# Side-chain replacements in a minibinder against a Vibrio Ref family nuclease

Target, a Ref family recombination enhancement nuclease from Vibrio: MKGRTPTAEEKRIMDAIGRLPCIACWLHGRENPVISLHHVFGRVGERAHAYVLPLCCYHHDTLLEADKRAQYPDMIPIHAKGKYGGKAQWKIHNGTETELLFKVYKLSGLPLELLENIYPQHSEH

Starting minibinder, 66 residues: NREFDRIIREVAGSPEALRRAMDALERAYEEALERGSPDPDKAFRDFMRFLKRLRKELEKAERAAQ

This is the structural model for those sequences.
């Protein structure tokens, strides 16, 4: 089952964030406007479509060519591809997803109060 | 935390002071991100919790002023 349909508020948030370039490339001094939206907590939960990051394919879900990986160690997919990528490796180079949510909300001019409900629903036990 | 509770009490009832406290909290969080936090998830959780408390006090103070 794919995720639920975004609310009108969520669509406005996704539209605003979708105008940003890749936040991970930007952190590393590169500008890449070709992005897709990564859902930090998946597509189903309350406000799930508000918790999105604009990522280029190489930071999101696509393997960078092997001969280029040493030059761009941050360009690893947050969705693991076998032993390559995944959130743990990703955050070493790019910071935590919640840090980046703060940054994209600031850059988009979105009210930070929209992030208040991330916890406790996403807390680990 | 007891220090934050004290700050809330000092600025409660004043929309202007509450807005300044919210701005100051945001800047403090930005500075913490720049320094690097040993526990970034806790830093974000605390920031959002304190921000939410200040915002609720602001709504209360604004209602009282109407």
């Amino acid at each position: 089952m794919k995720g639920r349909t975004p609310t009108a508020e969520e669509k406005r948030i996704m539209d605003a964030i979708g105008r940003l370039p890749c936040i991970a490339c930007w952190l590393h001094g590169r500008e890449n406007p070709v992005i897709s939206l990564h859902h930090v907590f998946g597509r189903v939960g309350e406000r799930a479509h508000a918790y999105v990051l604009p990522l280029c394919c190489y930071h999101h879900d696509t393997l960078l060519e092997a001969d280029k990986r040493a030059q761009y160690p941050d360009m690893i997919p947050i969705h693991a591809k076998g032993k390559y990528g995944g959130k743990a490796q990703w955050k070493i180079h790019n910071g935590t997803e919640t840090e980046l949510l703060f940054k994209v909300y600031k850059l988009s001019g979105l009210p930070l109060e929209l992030l208040e409900n991330i916890y406790p629903q996403h807390s680990e036990h | 935390n007891r220090e934050f509770d004290r700050i809330i009490r000092e600025v409660a009832g004043s929309p202007e002071a509450l807005r300044r406290a919210m701005d100051a909290l945001e800047r403090a969080y930005e500075e913490a991100l720049e320094r690097g936090s040993p526990d970034p998830d806790k830093a974000f959780r605390d920031f959002m919790r304190f921000l939410k408390r200040l915002r609720k006090e602001l709504e209360k103070a604004e209602r009282a002023a109407q």

The site lies near the target's C-terminus, where all target residues discussed here are numbered 96 or higher. Binder helix 2 runs across target Phe102, with Glu26 and Glu30 forming salt bridges to Lys106. Binder helix 3 extends from target Thr96 and Thr98, over the hydrophobic Leu112, Leu115, Ile118 and Tyr119, to the acidic Glu113 and Glu116.

All structures and effects on binding are computational predictions, not measurements. Each design is built from and compared with the parent sequence, meaning the best one up to that point.

## The Phe102 face and the ends of helix 3

Incorporating L33I+D41E is predicted to boost affinity. Binder Ile33 lies against target Glu99 and Phe102, as leucine did. The longer Glu41 keeps the hydrogen bond to Thr98 and adds one to Tyr119, while the unchanged Glu34 gains a salt bridge with target Lys103. These polar contacts may explain the gain, although neither replacement is tested alone. This design becomes the parent sequence.

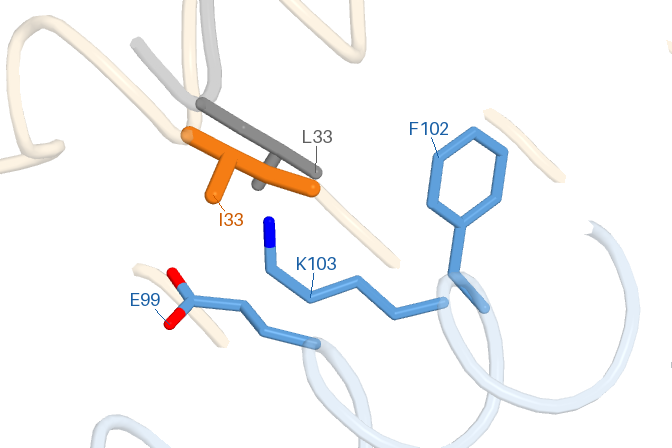
L33I beside target Glu99, Phe102 and Lys103, with the old side chain in gray, the new in orange and target residues in blue. The close-ups each come from a single predicted structure, whose polar contacts are dashed; the text follows the consensus of the predictions, so the two can differ.

E34D+R45Y+R55Y, compared with the parent sequence, produces far looser predicted binding. The binder adopts a different pose. Asp34 loses the bridge to target Lys103, and position 45 moves from Tyr119 to Glu116. Arg55 had touched Glu113 and paired with Glu116, whereas Tyr55 lies among Glu99, Phe102, Lys106 and Leu112. Losing both salt bridges plausibly destabilizes the original arrangement, and the parent is kept.

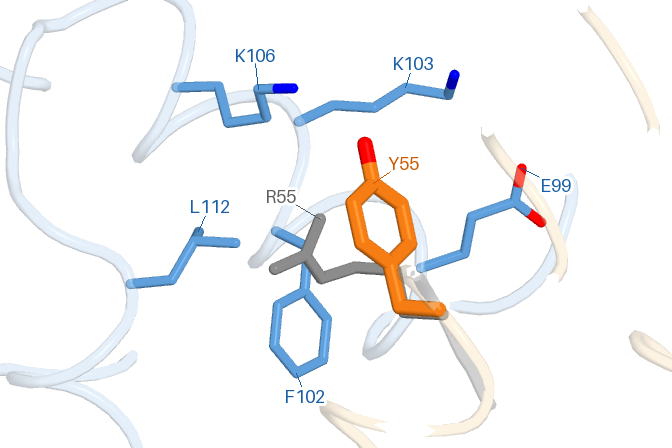
R55Y with target Glu99, Phe102, Lys103, Lys106 and Leu112, the old binder overlaid on the new pose.

The P40N+E41D+K52N variant's computed affinity decreases sharply. No reliable placement emerges, so only the parent's contacts can guide interpretation. There, binder Pro40 rests on target Thr96, Glu41 hydrogen-bonds to Thr98 and Tyr119, and Lys52 lies along Glu116. The replacements disturb both ends of the helix 3 contact surface at once, and none is retained.

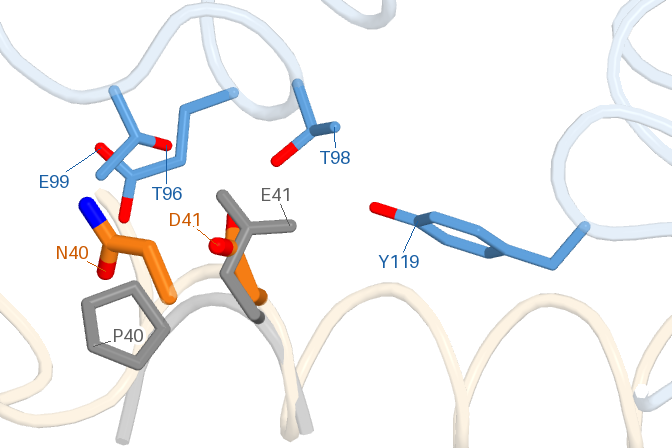
E41D and P40N near target Thr96, Thr98, Glu99 and Tyr119, overlaid on the parent pose.

Relative to the parent sequence, P38K+P40G+E57T greatly weakens the modelled association. The binder's position becomes uncertain. Of these residues, only Pro40 had a steady target contact, with Thr96. Exchanging two prolines for flexible residues may also loosen the turn into helix 3. The design is discarded.

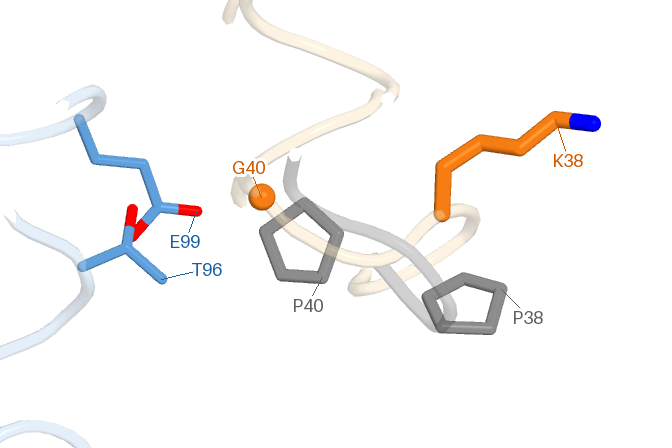
P40G and P38K near target Thr96 and Glu99, overlaid on the parent pose.

## The Lys106 edge and the flanking contacts

Owing to E26R+E30Y+K52H, the complex is expected to weaken markedly. Binder Glu26 and Glu30 both paired with target Lys106 and touched Phe102. The variant removes both carboxylates, introduces a positive charge where it could repel Lys106, and replaces the lysine beside Glu116. Poorer charge matching is a reasonable inference, though no dependable pose is available to confirm it. The parent stands.

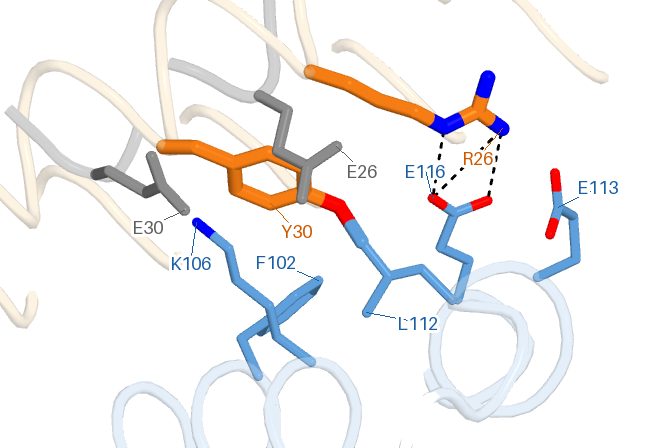
E26R and E30Y with target Phe102, Lys106, Leu112, Glu113 and Glu116.

The binder next receives E26N+Y29G, and the predicted outcome is a steep decline. Asparagine cannot reproduce the salt bridge from Glu26 to target Lys106. Glycine removes the ring that Tyr29 laid against Phe102 and tends to destabilize helices. Either could account for the unresolved docking, and both are dropped.

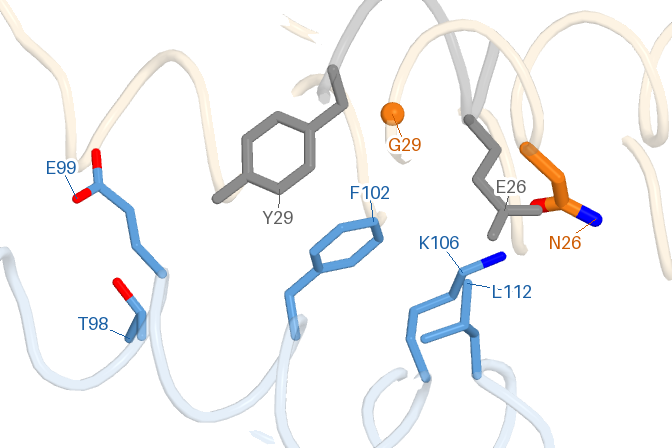
E26N and Y29G near target Phe102, Lys106 and Leu112, overlaid on the parent pose.

Incorporating E41D+K56P is predicted to reduce affinity severely. The complex is poorly defined. Aspartate has less reach than Glu41, which bonded to target Thr98 and Tyr119, but it did bond to Thr98 in the starting binder. Although Lys56 had no steady target contact, proline within helix 3 could distort the backbone next to Arg55, making it the likelier cause. The parent is unchanged.

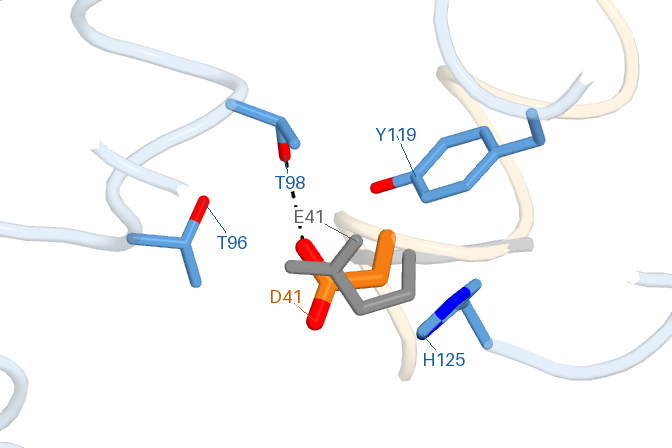
E41D with target Thr96, Thr98, Tyr119 and His125.

E26P+E30L, compared with the parent sequence, gives much looser computed binding. Both binder salt bridges to target Lys106 are again removed, and no credible pose results. Leucine might suit Phe102, but Pro26 also deprives helix 2 of a backbone hydrogen bond. This design is set aside.

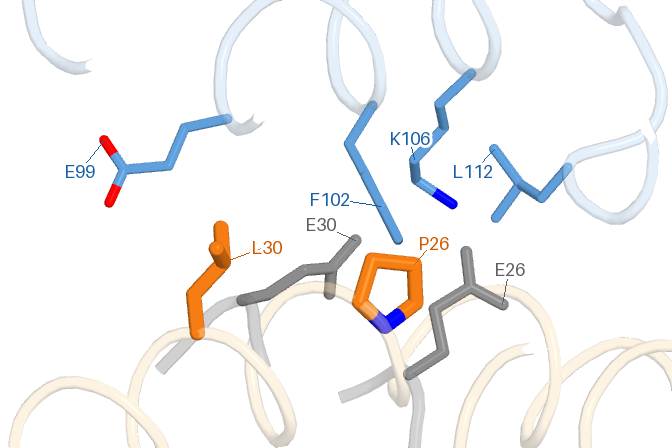
E26P and E30L with target Glu99, Phe102, Lys106 and Leu112.

The L51I+R55K variant's predicted affinity falls substantially. In the parent, binder Leu51 touches target Leu112, and Arg55 lies against Glu113 and Glu116, bridging to the latter. Both replacements look conservative, yet isoleucine branches closer to the backbone and lysine lacks arginine's broad hydrogen-bonding group. Shape may therefore matter here, but the placement is too uncertain to tell. Neither is kept.

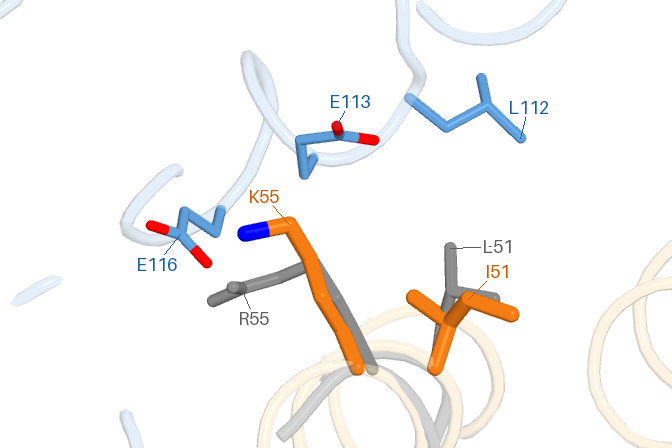
R55K and L51I with target Leu112, Glu113 and Glu116.

Relative to the parent sequence, E30N+I33K considerably weakens the predicted association. Asn30 gives up a salt bridge to target Lys106, and Lys33 replaces a hydrophobic residue that covered Glu99 and Phe102. A charge beside the Phe102 ring may be costly, despite the nearby glutamate. The binder finds no well-defined position, and the parent is retained.

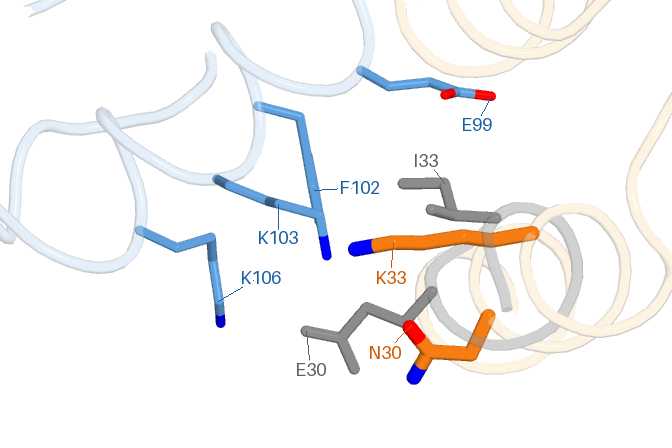
I33K and E30N near target Glu99, Phe102, Lys103 and Lys106, overlaid on the parent pose.

## The acidic patch and the hydrophobic center

Owing to S14D+E41D+L51R, the modelled complex strengthens. Binder Arg51 preserves leucine's contact with target Leu112 and adds salt bridges to Glu113 and Glu116. Its hydrocarbon stem and charged tip suit this boundary between nonpolar and acidic surface, making it the likeliest contributor, though it is not isolated. Position 14 has no steady target contact before or after. Asp41 keeps the Thr98 hydrogen bond, loses the one to Tyr119 and sits near the like charge of Glu124, so the earlier declines involving E41D need not reflect that replacement. This design becomes the parent sequence.

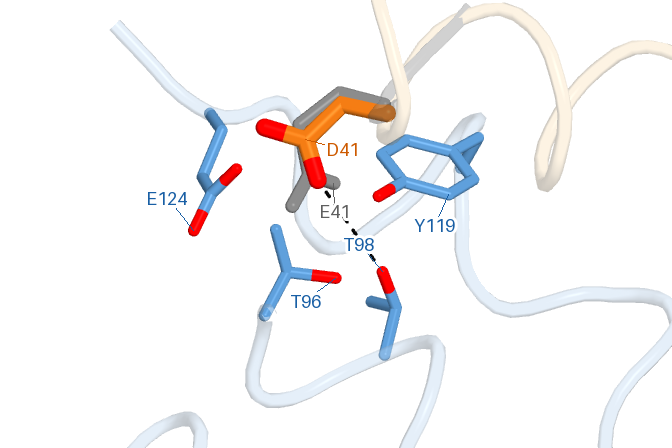
E41D with target Thr96, Thr98, Tyr119 and Glu124.

The next change is E30A+F47Y, and predicted binding stays about the same. Binder Ala30 still touches target Phe102 but has no salt bridge to Lys106, and Tyr47 meets Phe102 as phenylalanine did. The Glu30 bridge thus appears dispensable in this setting, with Glu26 still present. Lacking a clear gain, the pair is not carried forward.

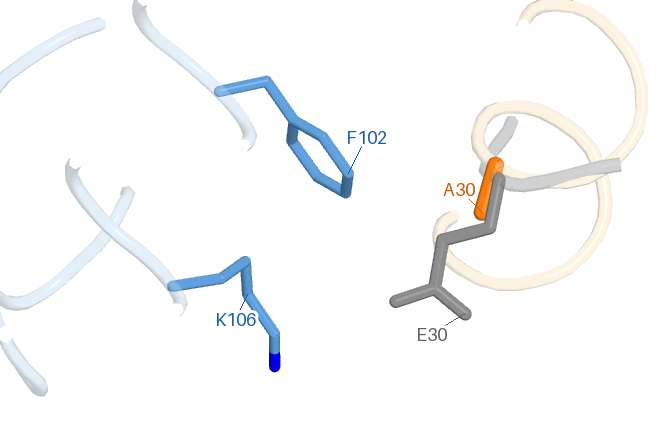
E30A with target Phe102 and Lys106.

Incorporating F4R+M48V is expected to raise affinity. Neither residue at binder position 4 contacts the target steadily. Met48 lay against target Leu115 and Glu116, whereas the compact Val48 meets Leu115 and Tyr119. Elsewhere, Glu26 gains contact with Leu112, and Pro40 with Glu99. Valine may let the helices seat more closely, although an indirect effect of Arg4 is possible. Both replacements enter the parent sequence.

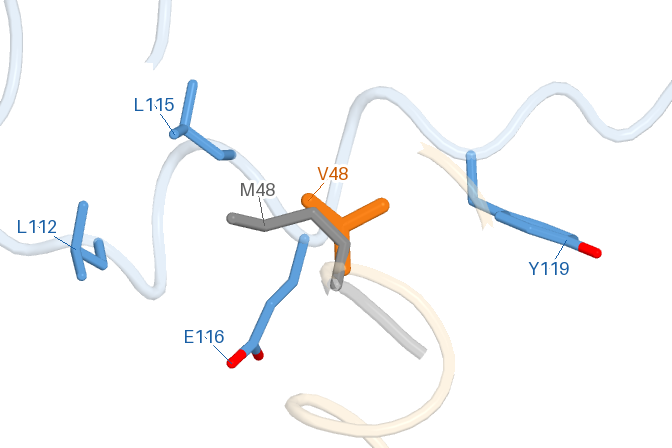
M48V with target Leu112, Leu115, Glu116 and Tyr119.

F44L+R51M, compared with the parent sequence, produces far weaker modelled binding. Binder Phe44 spanned target Thr98, Leu115 and Ile118, a surface that the smaller leucine probably covers less well. Methionine could still reach Leu112 but cannot form Arg51's salt bridges to Glu113 and Glu116. The docking is unresolved, and the design is dropped.

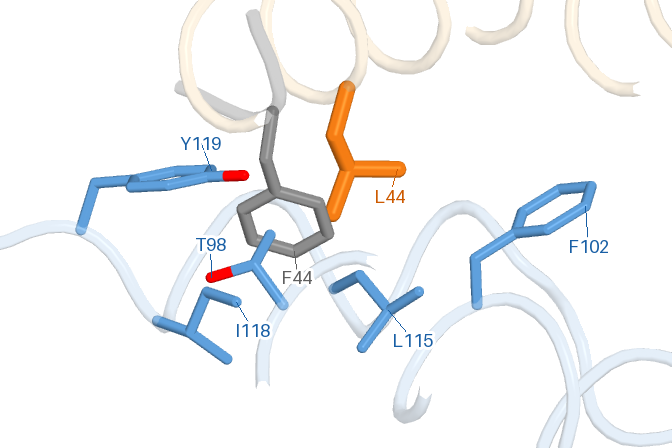
F44L with target Thr98, Phe102, Leu115, Ile118 and Tyr119.

The F47I+R49L variant's computed affinity drops steeply. Binder Ile47 only grazes target Phe102, which Phe47 had contacted fully, and Ile33 also loses that ring. Leu49 settles against Tyr119, which arginine merely brushed, while Phe44 gains contact with Phe102 and Val48 with Glu116. These additions evidently do not compensate. Since tyrosine was tolerated earlier, position 47 appears to favor an aromatic ring. The parent is kept.

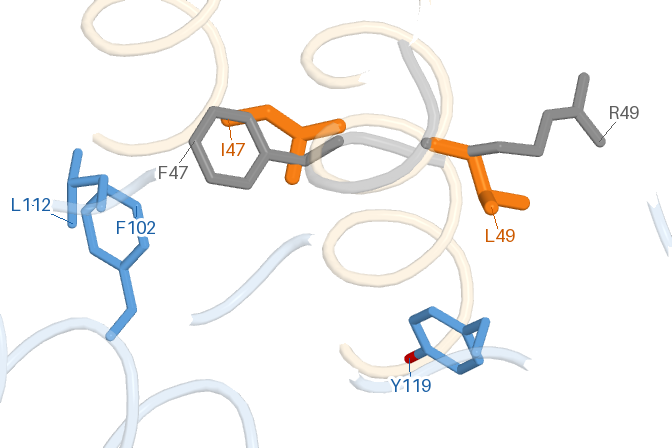
R49L and F47I with target Phe102, Leu112 and Tyr119.

## The rim of the interface

Relative to the parent sequence, P40V+R51Y strongly weakens the predicted association. Valine replaces the proline that rested on target Thr96 and Glu99 at the start of helix 3. Tyrosine, like methionine, cannot supply Arg51's charge to Glu113 and Glu116. With no trustworthy pose, the two effects cannot be separated, and neither replacement is adopted.

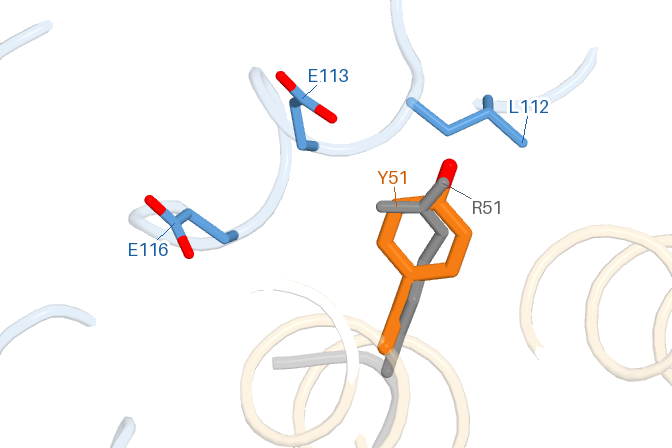
R51Y with target Leu112, Glu113 and Glu116.

Owing to Y29I+K52Y, the complex is predicted to weaken greatly. Binder position 29 loses its aromatic contact with target Phe102, and position 52 exchanges a flexible, positive side chain beside Glu116 for a bulky neutral one. Either might explain why the binder cannot be placed reliably. The parent stands.

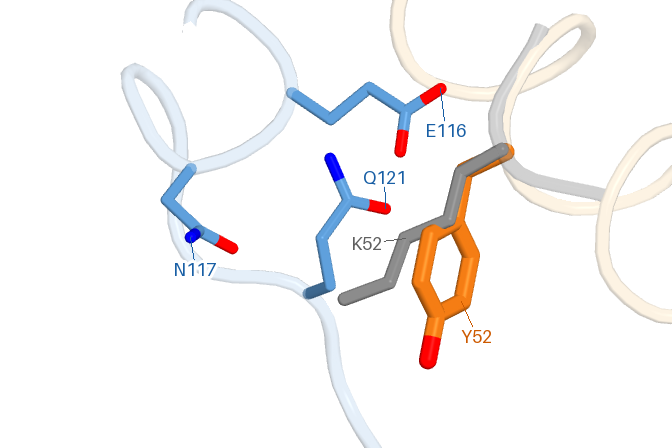
K52Y with target Glu116, Asn117 and Gln121.

The binder then receives E26Q+R55N, and the computed outcome is a large decline. Glutamine matches Glu26 in size but lacks the charge that paired with target Lys106. Asparagine has neither the length nor the charge that Arg55 brought to Glu113 and Glu116. Salt bridges on both helices are thereby removed, which may explain the ill-defined complex. The design is discarded.

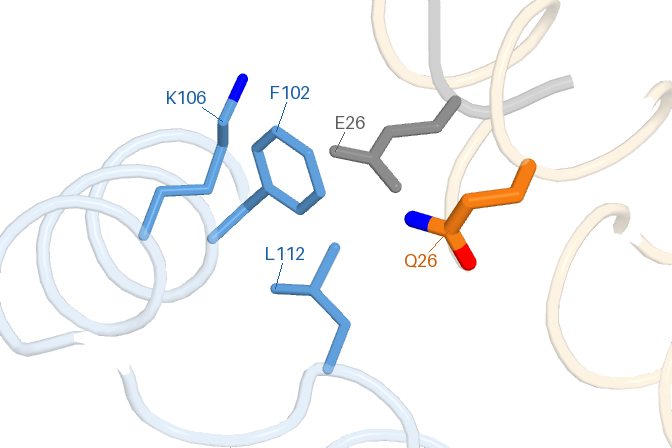
E26Q with target Phe102, Lys106 and Leu112.

Incorporating Y29D+R55K is predicted to lower affinity sharply. Aspartate puts a charge where binder Tyr29 covered the nonpolar target Phe102. Lysine keeps Arg55's charge for Glu116 but changes its geometry. No convincing pose emerges, as with the earlier design containing R55K, although that replacement is never tested alone. The parent is retained.

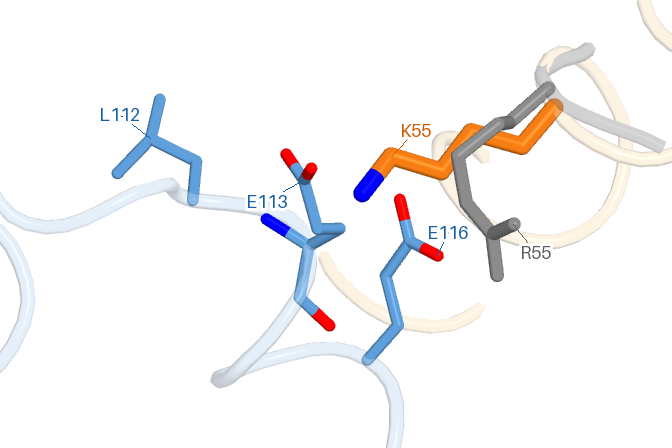
R55K near target Leu112, Glu113 and Glu116, overlaid on the parent pose.

## What the target favors

The best design carries F4R+S14D+L33I+M48V+L51R, with position 41 back at its original aspartate. Its modelled interface is well defined, and it is predicted to bind far better than the starting binder.

Final sequence: NRERDRIIREVAGDPEALRRAMDALERAYEEAIERGSPDPDKAFRDFVRFRKRLRKELEKAERAAQ

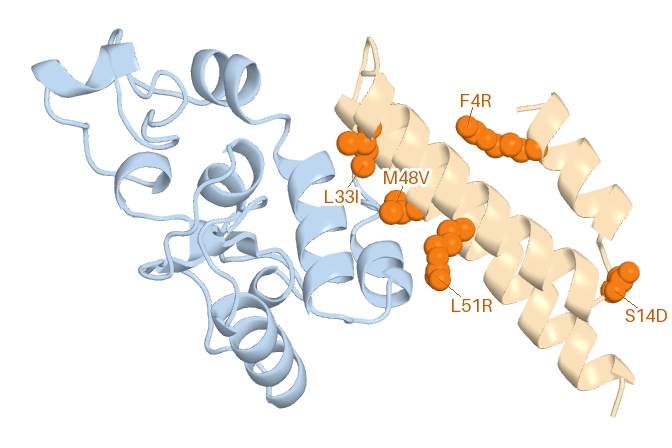
The final complex, with the target in pale blue, the binder in pale orange and side chains that differ from the start as orange spheres.

Because every design combines replacements, preferences at single positions remain inferences. At the center, the predictions favor nonpolar coverage of target Phe102, with aromatic rings at binder positions 29 and 47 and an aliphatic residue such as isoleucine at 33. Binder Phe44 and a compact Val48 suit the surface formed by target Leu115, Ile118 and Tyr119.

Around this center, they favor complementary charge: binder Glu26 against target Lys106, and Arg51 and Arg55 against Glu113 and Glu116, with Lys52 alongside. At the start of helix 3, Pro40 and an acidic residue at 41 suit target Thr96 and Thr98. Position 30 appears more permissive, accepting alanine in the one design that pairs it with Tyr47.

The predictions argue against removing the aromatic rings, placing charges against Phe102, neutralizing or reversing Glu26, replacing either arginine at the acidic patch, losing Pro40, and introducing proline or glycine within the contacting helices.